Interviewer: The target is the peptidase S12 Pab87-related C-terminal domain-containing protein from Poribacteria bacterium.

Target sequence: MHHQGGQTLTALRLEQKSVEQINTATYSDYVGEYDYGHGAILTITKEGGQLLAQMTGQPKFEIFPESETKFFWKVVNAQVTFVKNNKGNISKIIHHQAGAEIQAPKIK

Starting minibinder sequence: SEEELIKELLEEMVKFMKEKGVSDEEIEELKEDIKNLVIEFIKENPASKEEILLFFKSDLRFMYVILMDKLEKRKSQ

The two are predicted to dock like this:
Amino acid sequence: MHHQGGQTLTALRLEQKSVEQINTATYSDYVGEYDYGHGAILTITKEGGQLLAQMTGQPKFEIFPESETKFFWKVVNAQVTFVKNNKGNISKIIHHQAGAEIQAPKIK
Amino acid sequence: SEEELIKELLEEMVKFMKEKGVSDEEIEELKEDIKNLVIEFIKENPASKEEILLFFKSDLRFMYVILMDKLEKRKSQ
């Protein structure tokens, strides 16, 4: 006799959904300010388990995980990668957009 | 039309650059680079005209950084 209890299947689906979530424990490591030069600072904040990005004088937008360290905007075709230094601390981002690459050191 | 959208985005970028103190000579030096960025932005962001304009205005600072880096590289060569 096989068991097809919906409660068992429901528990497995909920557990799989939780496992599929990106590990957000590192999000607080990404919070800070990143200096693009020319007076442009990208500010990363964490709100409700989400990362938000705000360029100087521009609106705040949510960025979404492509991996634990790579995030993208949905409003424009742009991506940032958070990069660790030799001590394991986030030291910069690499921003990709419009065929360009900007490295922005973390300043706070 | 796409031509009208390109014109509007060019005007927004030039306006922003002037507000940041970029000279007319520097803007002329970058005119093809600005045009290429605008065209690429439209290509990479398929959306309504209104949405593209809104998103471009929200991305002016990044485009400015790209353009200033290009200008600096040309001056340092």

Designer: Every structure here, and every verdict on whether binding rises, falls or holds, is computed rather than measured.

Interviewer: What does Val65Glu do to the binder?

Designer: It is predicted to be strongly deleterious. Val65, in the binder's third helix, rests against the target's His38 and Ile102, whereas the mutant has no reliable placement. Burying a charge there is probably costly.

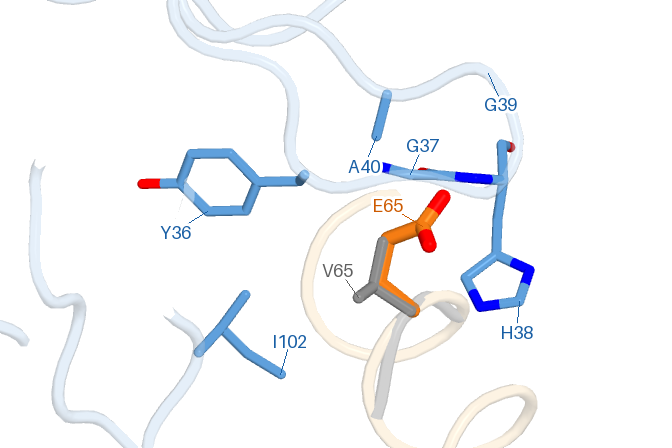
Val65Glu overlaid on the earlier pose near target His38 and Ile102, with the old side chain gray, the new orange and target residues blue. In every panel, a dashed line is a polar contact in that particular model; some don't hold up in repeat predictions, and the text doesn't count them.

Interviewer: And Ile66Gly, next door?

Designer: That underperforms badly in silico. Ile66 contacts the target's Ala100, and with glycine the docking becomes uncertain. Losing the side chain removes nonpolar surface and may also loosen the helix.

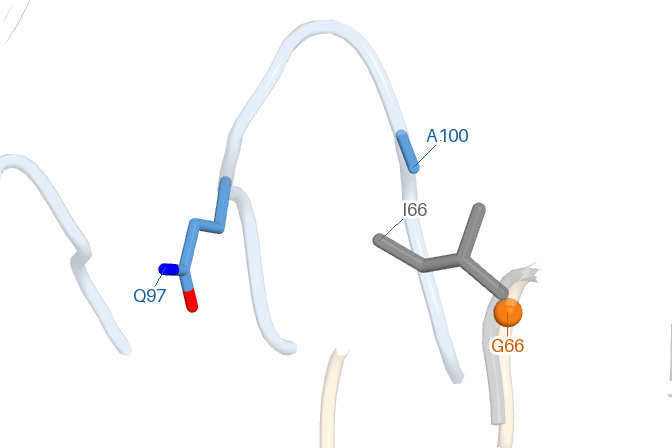
Ile66Gly overlaid on the earlier pose, with target Gln97 and Ala100.

Interviewer: How about Asn45Gln with Glu72Asp?

Designer: The pair is computed to be favorable and becomes the baseline. Loop residue 45 trades a hydrogen bond to the backbone of target Asn77 for a graze of Val75, while position 72 still only brushes target His38. Binder Glu44 now hydrogen-bonds to Asn77, and binder Phe62 reaches target Leu42. Those gains may explain it, but neither mutation can be credited alone.

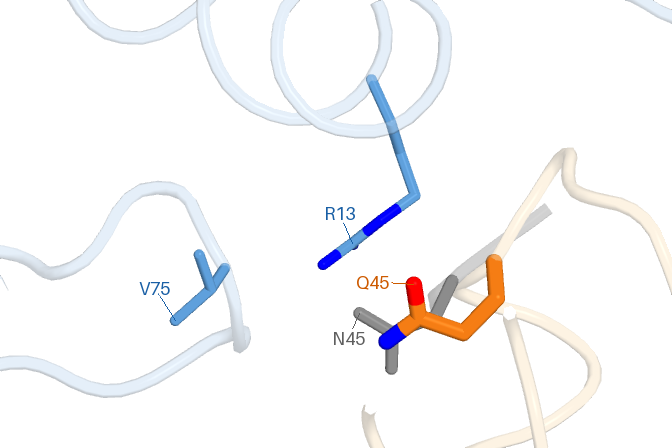
Asn45Gln, with the old binder overlaid on the new pose, near target Arg13 and Val75.

Interviewer: What comes of Phe41Met, Glu51Lys, Ile66His and Lys73Met together?

Designer: The mutant is predicted to be highly deleterious. In the second helix, Met41 gives up phenylalanine's contact with target Val76. His66 keeps target Ala100 but loses Gln97, Met73 loses a faint touch on target Glu101, and position 51 stays off the interface. The pose shifts and binder Glu44's hydrogen bond disappears, so the blame is hard to place.

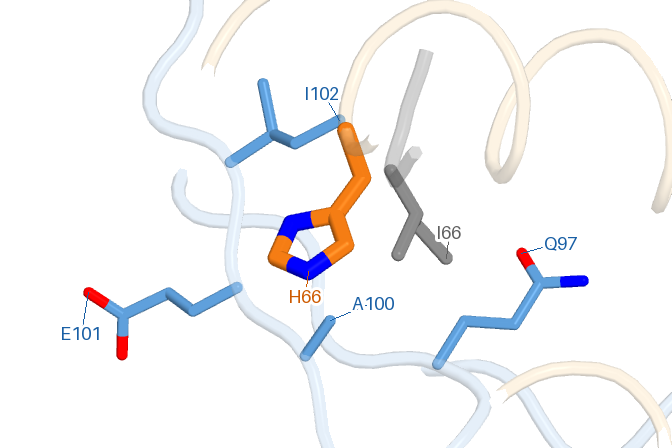
Ile66His with target Gln97, Ala100, Glu101 and Ile102.

Interviewer: What about Asp59Leu, in the third helix?

Designer: It is computed to be unfavorable. Asp59 contacts target Val76 and hydrogen-bonds to Gln97. Leucine keeps Val76 and adds target Phe61 and a backbone bond to Gln58, but cannot bond to Gln97. Binder Arg61 also loses its bond to the backbone of target Thr56. In this setting, the polar losses seem to outweigh the added packing.

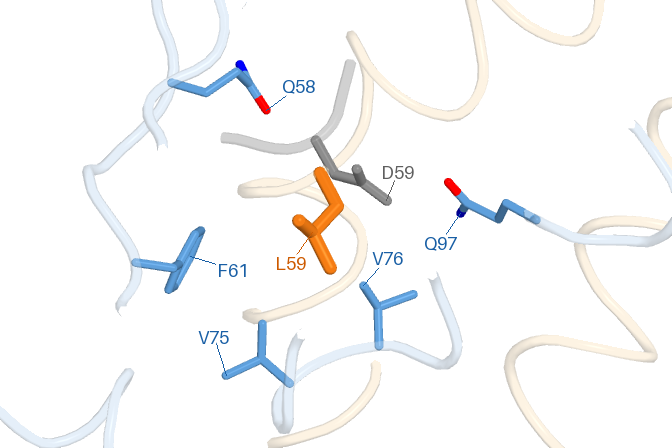
Asp59Leu with target Gln58, Phe61, Val75, Val76 and Gln97.

Interviewer: How do Glu44Leu, Glu51Gln, Phe55Val and Asp72His fare?

Designer: Together they underperform in silico. Leu44 still lies against target Asn77, but without glutamate's hydrogen bond. Val55 skims target Val75 as phenylalanine does, His72 drifts from target His38, and Gln51 makes no lasting contact. The missing bond is a plausible cause, though it is not isolated.

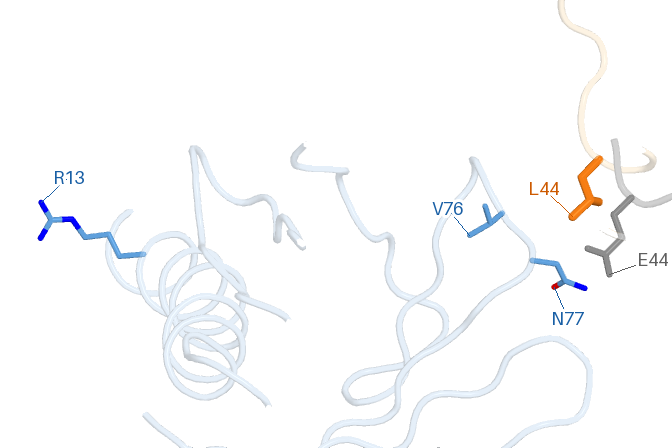
Glu44Leu with target Arg13, Val76 and Asn77.

Interviewer: And Ala47Ser with Leu60Ile?

Designer: They are predicted to be neutral, so the baseline stays. Loop position 47 has no stable partner, and either side chain at 60 only grazes target Gln58. Binder Arg61's bond to target Thr56 goes again, suggesting it is not essential.

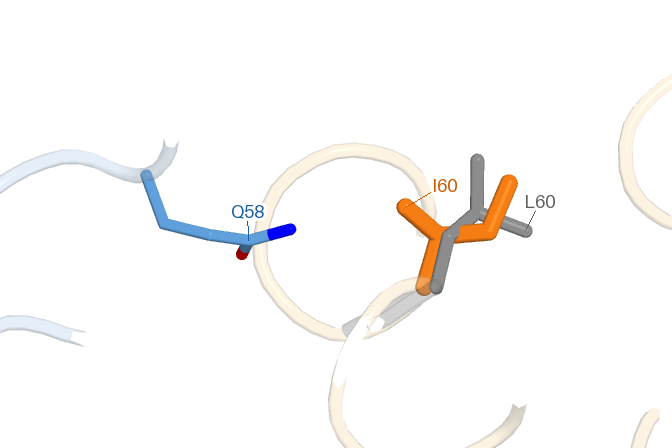
Leu60Ile with target Gln58.

Interviewer: What happens with Met63Phe?

Designer: It is computed to be unfavorable. Met63 has no steady hold on the target, and the ring only brushes Gln97. Binder Phe62 gains target Gln97 but loses Leu42, while binder Asp59 and Arg61 lose their links to target Val76 and Thr56. The extra bulk seems to unsettle its neighbors.

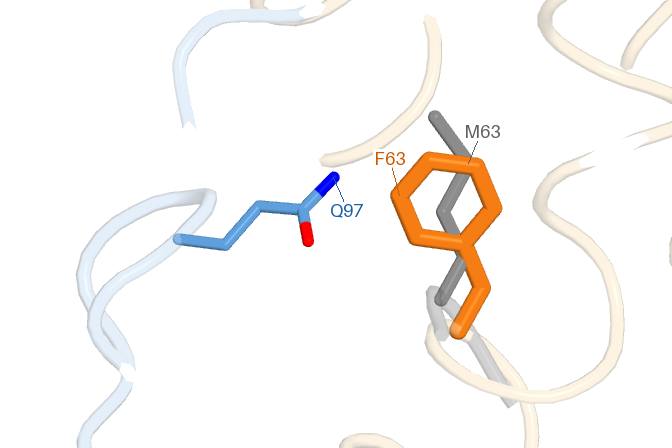
Met63Phe with target Gln97.

Interviewer: And Phe55Leu?

Designer: This mutant outperforms the baseline in silico and replaces it. Phenylalanine hardly meets target Val75, whereas leucine settles against it, and farther along the third helix Asp69 gains target Ile102. Leucine may fit better than a rigid ring while reaching farther than the valine seen earlier.

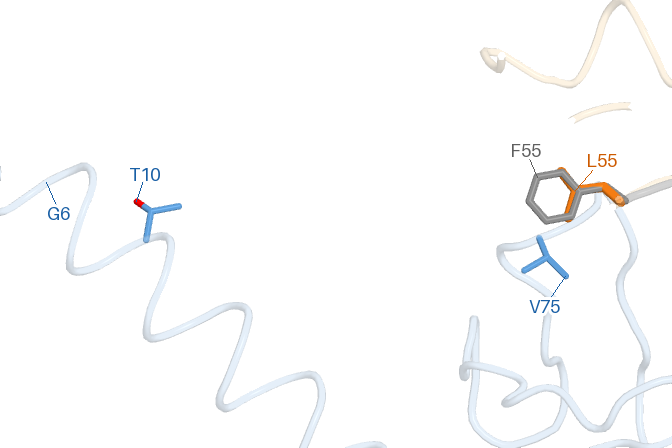
Phe55Leu with target Gly6, Thr10 and Val75.

Interviewer: What about Ser58Ala with Ile66Met?

Designer: The combination is predicted to be deleterious. Ala58 loses serine's contacts with target Pro59 and Phe61, showing only a backbone bond to Gln58. Met66 keeps target Gln97 but exchanges Ala100 for Ile102. Either mutation could be responsible.

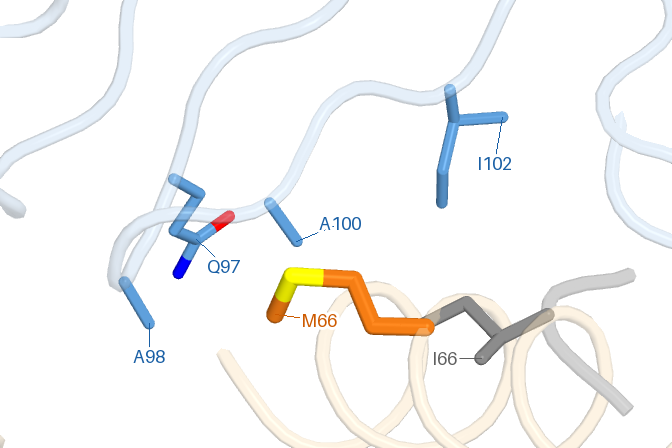
Ile66Met with target Gln97, Ala98, Ala100 and Ile102.

Interviewer: How does Asp59Leu fare on this baseline?

Designer: Here it is predicted to be beneficial, and it is kept. The bond to target Gln97 is again sacrificed, but leucine now nestles against target Phe61, Val75 and Val76. Binder Leu55 also reaches Phe61, and binder Gln45 bonds to Val75's backbone, although binder Glu44 and Arg61 lose hydrogen bonds and Phe62 leaves target Tyr36. Only Phe55Leu separates this from the earlier attempt, so the leucines, a helical turn apart, probably cooperate on one hydrophobic patch.

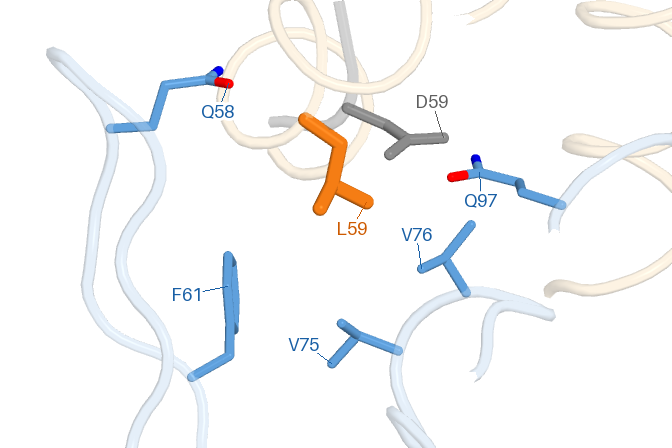
Asp59Leu with target Gln58, Phe61, Val75, Val76 and Gln97.

Interviewer: What of Glu19Lys, Ser58Gln, Arg61Gly and Ile66Val?

Designer: The set is computed to be favorable and is carried forward. Lys19, in the first helix, is off the interface, and the others shed contacts. Gln58 retains only target Pro59, and Val66 only Gln97. Gly61 gives up arginine's packing on target Ala40, Met55, Thr56 and Gln58, keeping a backbone bond to the last.

Meanwhile, binder Tyr64 gains target Ala40 and a bond to His38's backbone, and binder Phe62 swaps target Leu42 for Val76. Binder Phe41 and Leu55 let go of target Val76 and Phe61, respectively. Removing arginine may make room for Tyr64, but no mutant tests that alone.

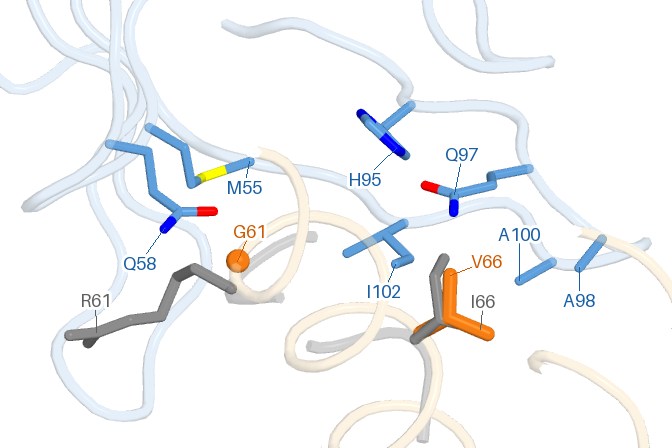
Arg61Gly and Ile66Val with target Met55, Gln58, His95, Gln97, Ala100 and Ile102.

Interviewer: And Asp69Tyr?

Designer: It performs on par with the baseline in silico and is not adopted. Aspartate contacts target Ile102, and tyrosine adds Ala100 and Glu101. However, binder Lys73 loses its hydrogen bond to Glu101's backbone, which may cancel the gain.

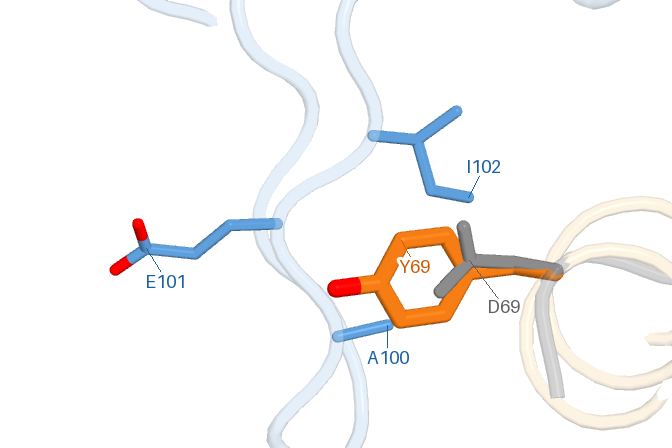
Asp69Tyr with target Ala100, Glu101 and Ile102.

Interviewer: What about Gln58Glu with Asp69Phe?

Designer: The prediction is neutral, leaving the baseline in place. Glu58 rests on target Pro59 just as glutamine does. Phe69 covers the same stretch as tyrosine and loses the same Lys73 bond, so the trade seems to come with either ring.

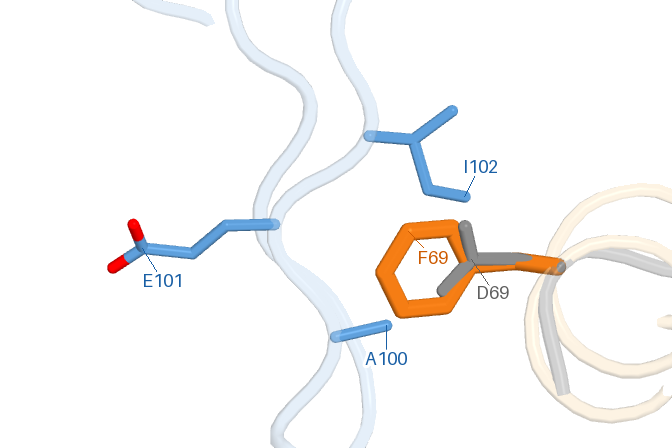
Asp69Phe, with the old binder overlaid on the new pose, near target Ala100, Glu101 and Ile102.

Interviewer: How do Leu10Met, Gln45Asn, Ser48Thr and Phe62Leu do?

Designer: They are computed to make little difference and are not kept. Positions 10 and 48 stay off the target, and 45 still skims its Val75. Phe62 sits among target Met55, Trp73, Val76 and His95, with a backbone bond to Gln97, while leucine retains only Trp73. Binder Gln58 gains target Phe61, but the contacts don't explain why so large a loss is tolerated.

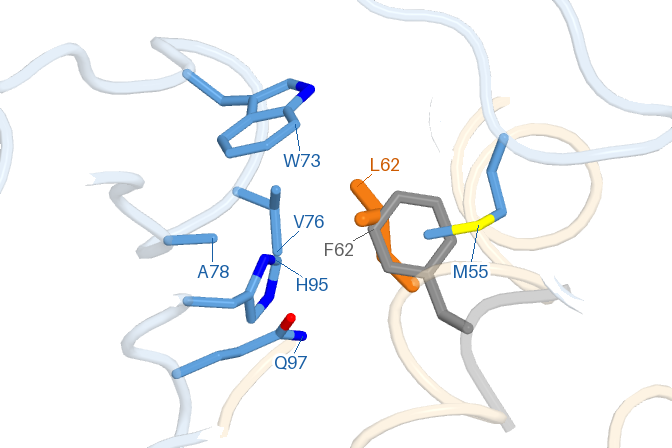
Phe62Leu with target Met55, Trp73, Val76, His95 and Gln97.

Interviewer: And Val65Trp?

Designer: It underperforms severely in silico. Valine by now fits against target Tyr36, Met55 and Ile102. Tryptophan leaves Ile102 for His38 and Ala40, while binder Tyr64 loses Ala40 and binder Lys57 loses its backbone bond to target Gln58. The ring is probably too large for the site.

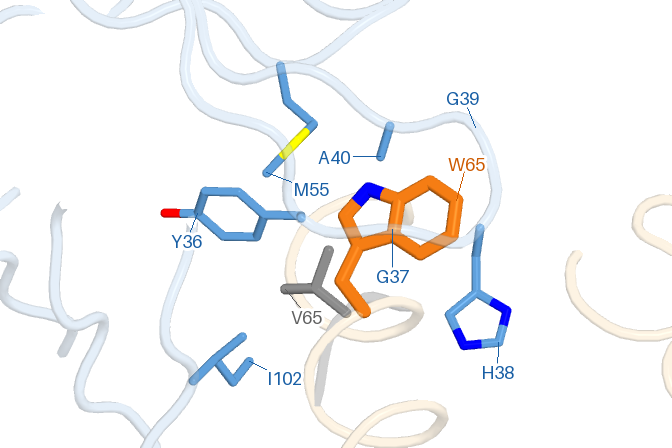
Val65Trp with target Tyr36, His38, Ala40, Met55 and Ile102.

Interviewer: Which design comes out best overall?

Designer: The one carrying Glu19Lys, Asn45Gln, Phe55Leu, Ser58Gln, Asp59Leu, Arg61Gly, Ile66Val and Glu72Asp. It far outperforms the start in silico, with a confidently predicted interface.

Its sequence is: SEEELIKELLEEMVKFMKKKGVSDEEIEELKEDIKNLVIEFIKEQPASKEEILLLFKQLLGFMYVVLMDKLDKRKSQ

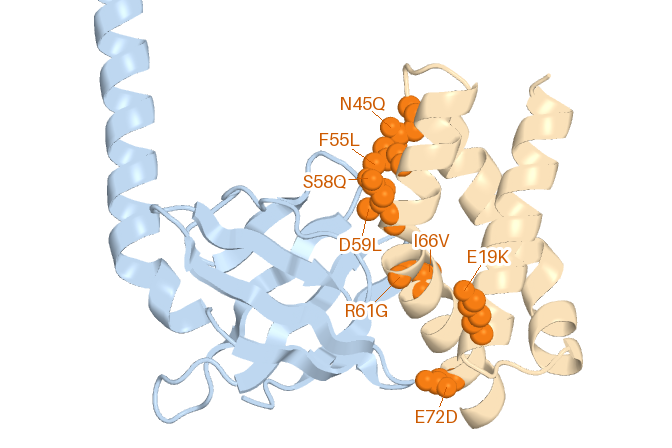
The final complex, with the target pale blue, the binder pale orange and side chains that differ from the start as orange spheres.

Interviewer: So what does this target want from a binder?

Designer: The predictions favor one helix with closely fitting nonpolar side chains. Binder Leu55 and Leu59 together cover the target's Phe61, Val75 and Val76, with Leu59 helping only once Leu55 is present. Position 62 puts a hydrophobic group against target Trp73, and leucine appears tolerable in place of phenylalanine. Position 65 suits a small hydrophobic residue like valine against target Tyr36, Met55 and Ile102, and 66 seems to suit valine or isoleucine beside target Gln97.

Hydrogen bonds surround that core. The binder's backbone at 57, 60 and 61 meets target Gln58, binder Tyr64 and Asp72 engage target His38, and binder Lys73 reaches the backbone of target Glu101.

The predictions argue against glutamate or tryptophan at 65, glycine at 66 and phenylalanine at 63, while an aromatic ring at 69 adds contact without any computed benefit.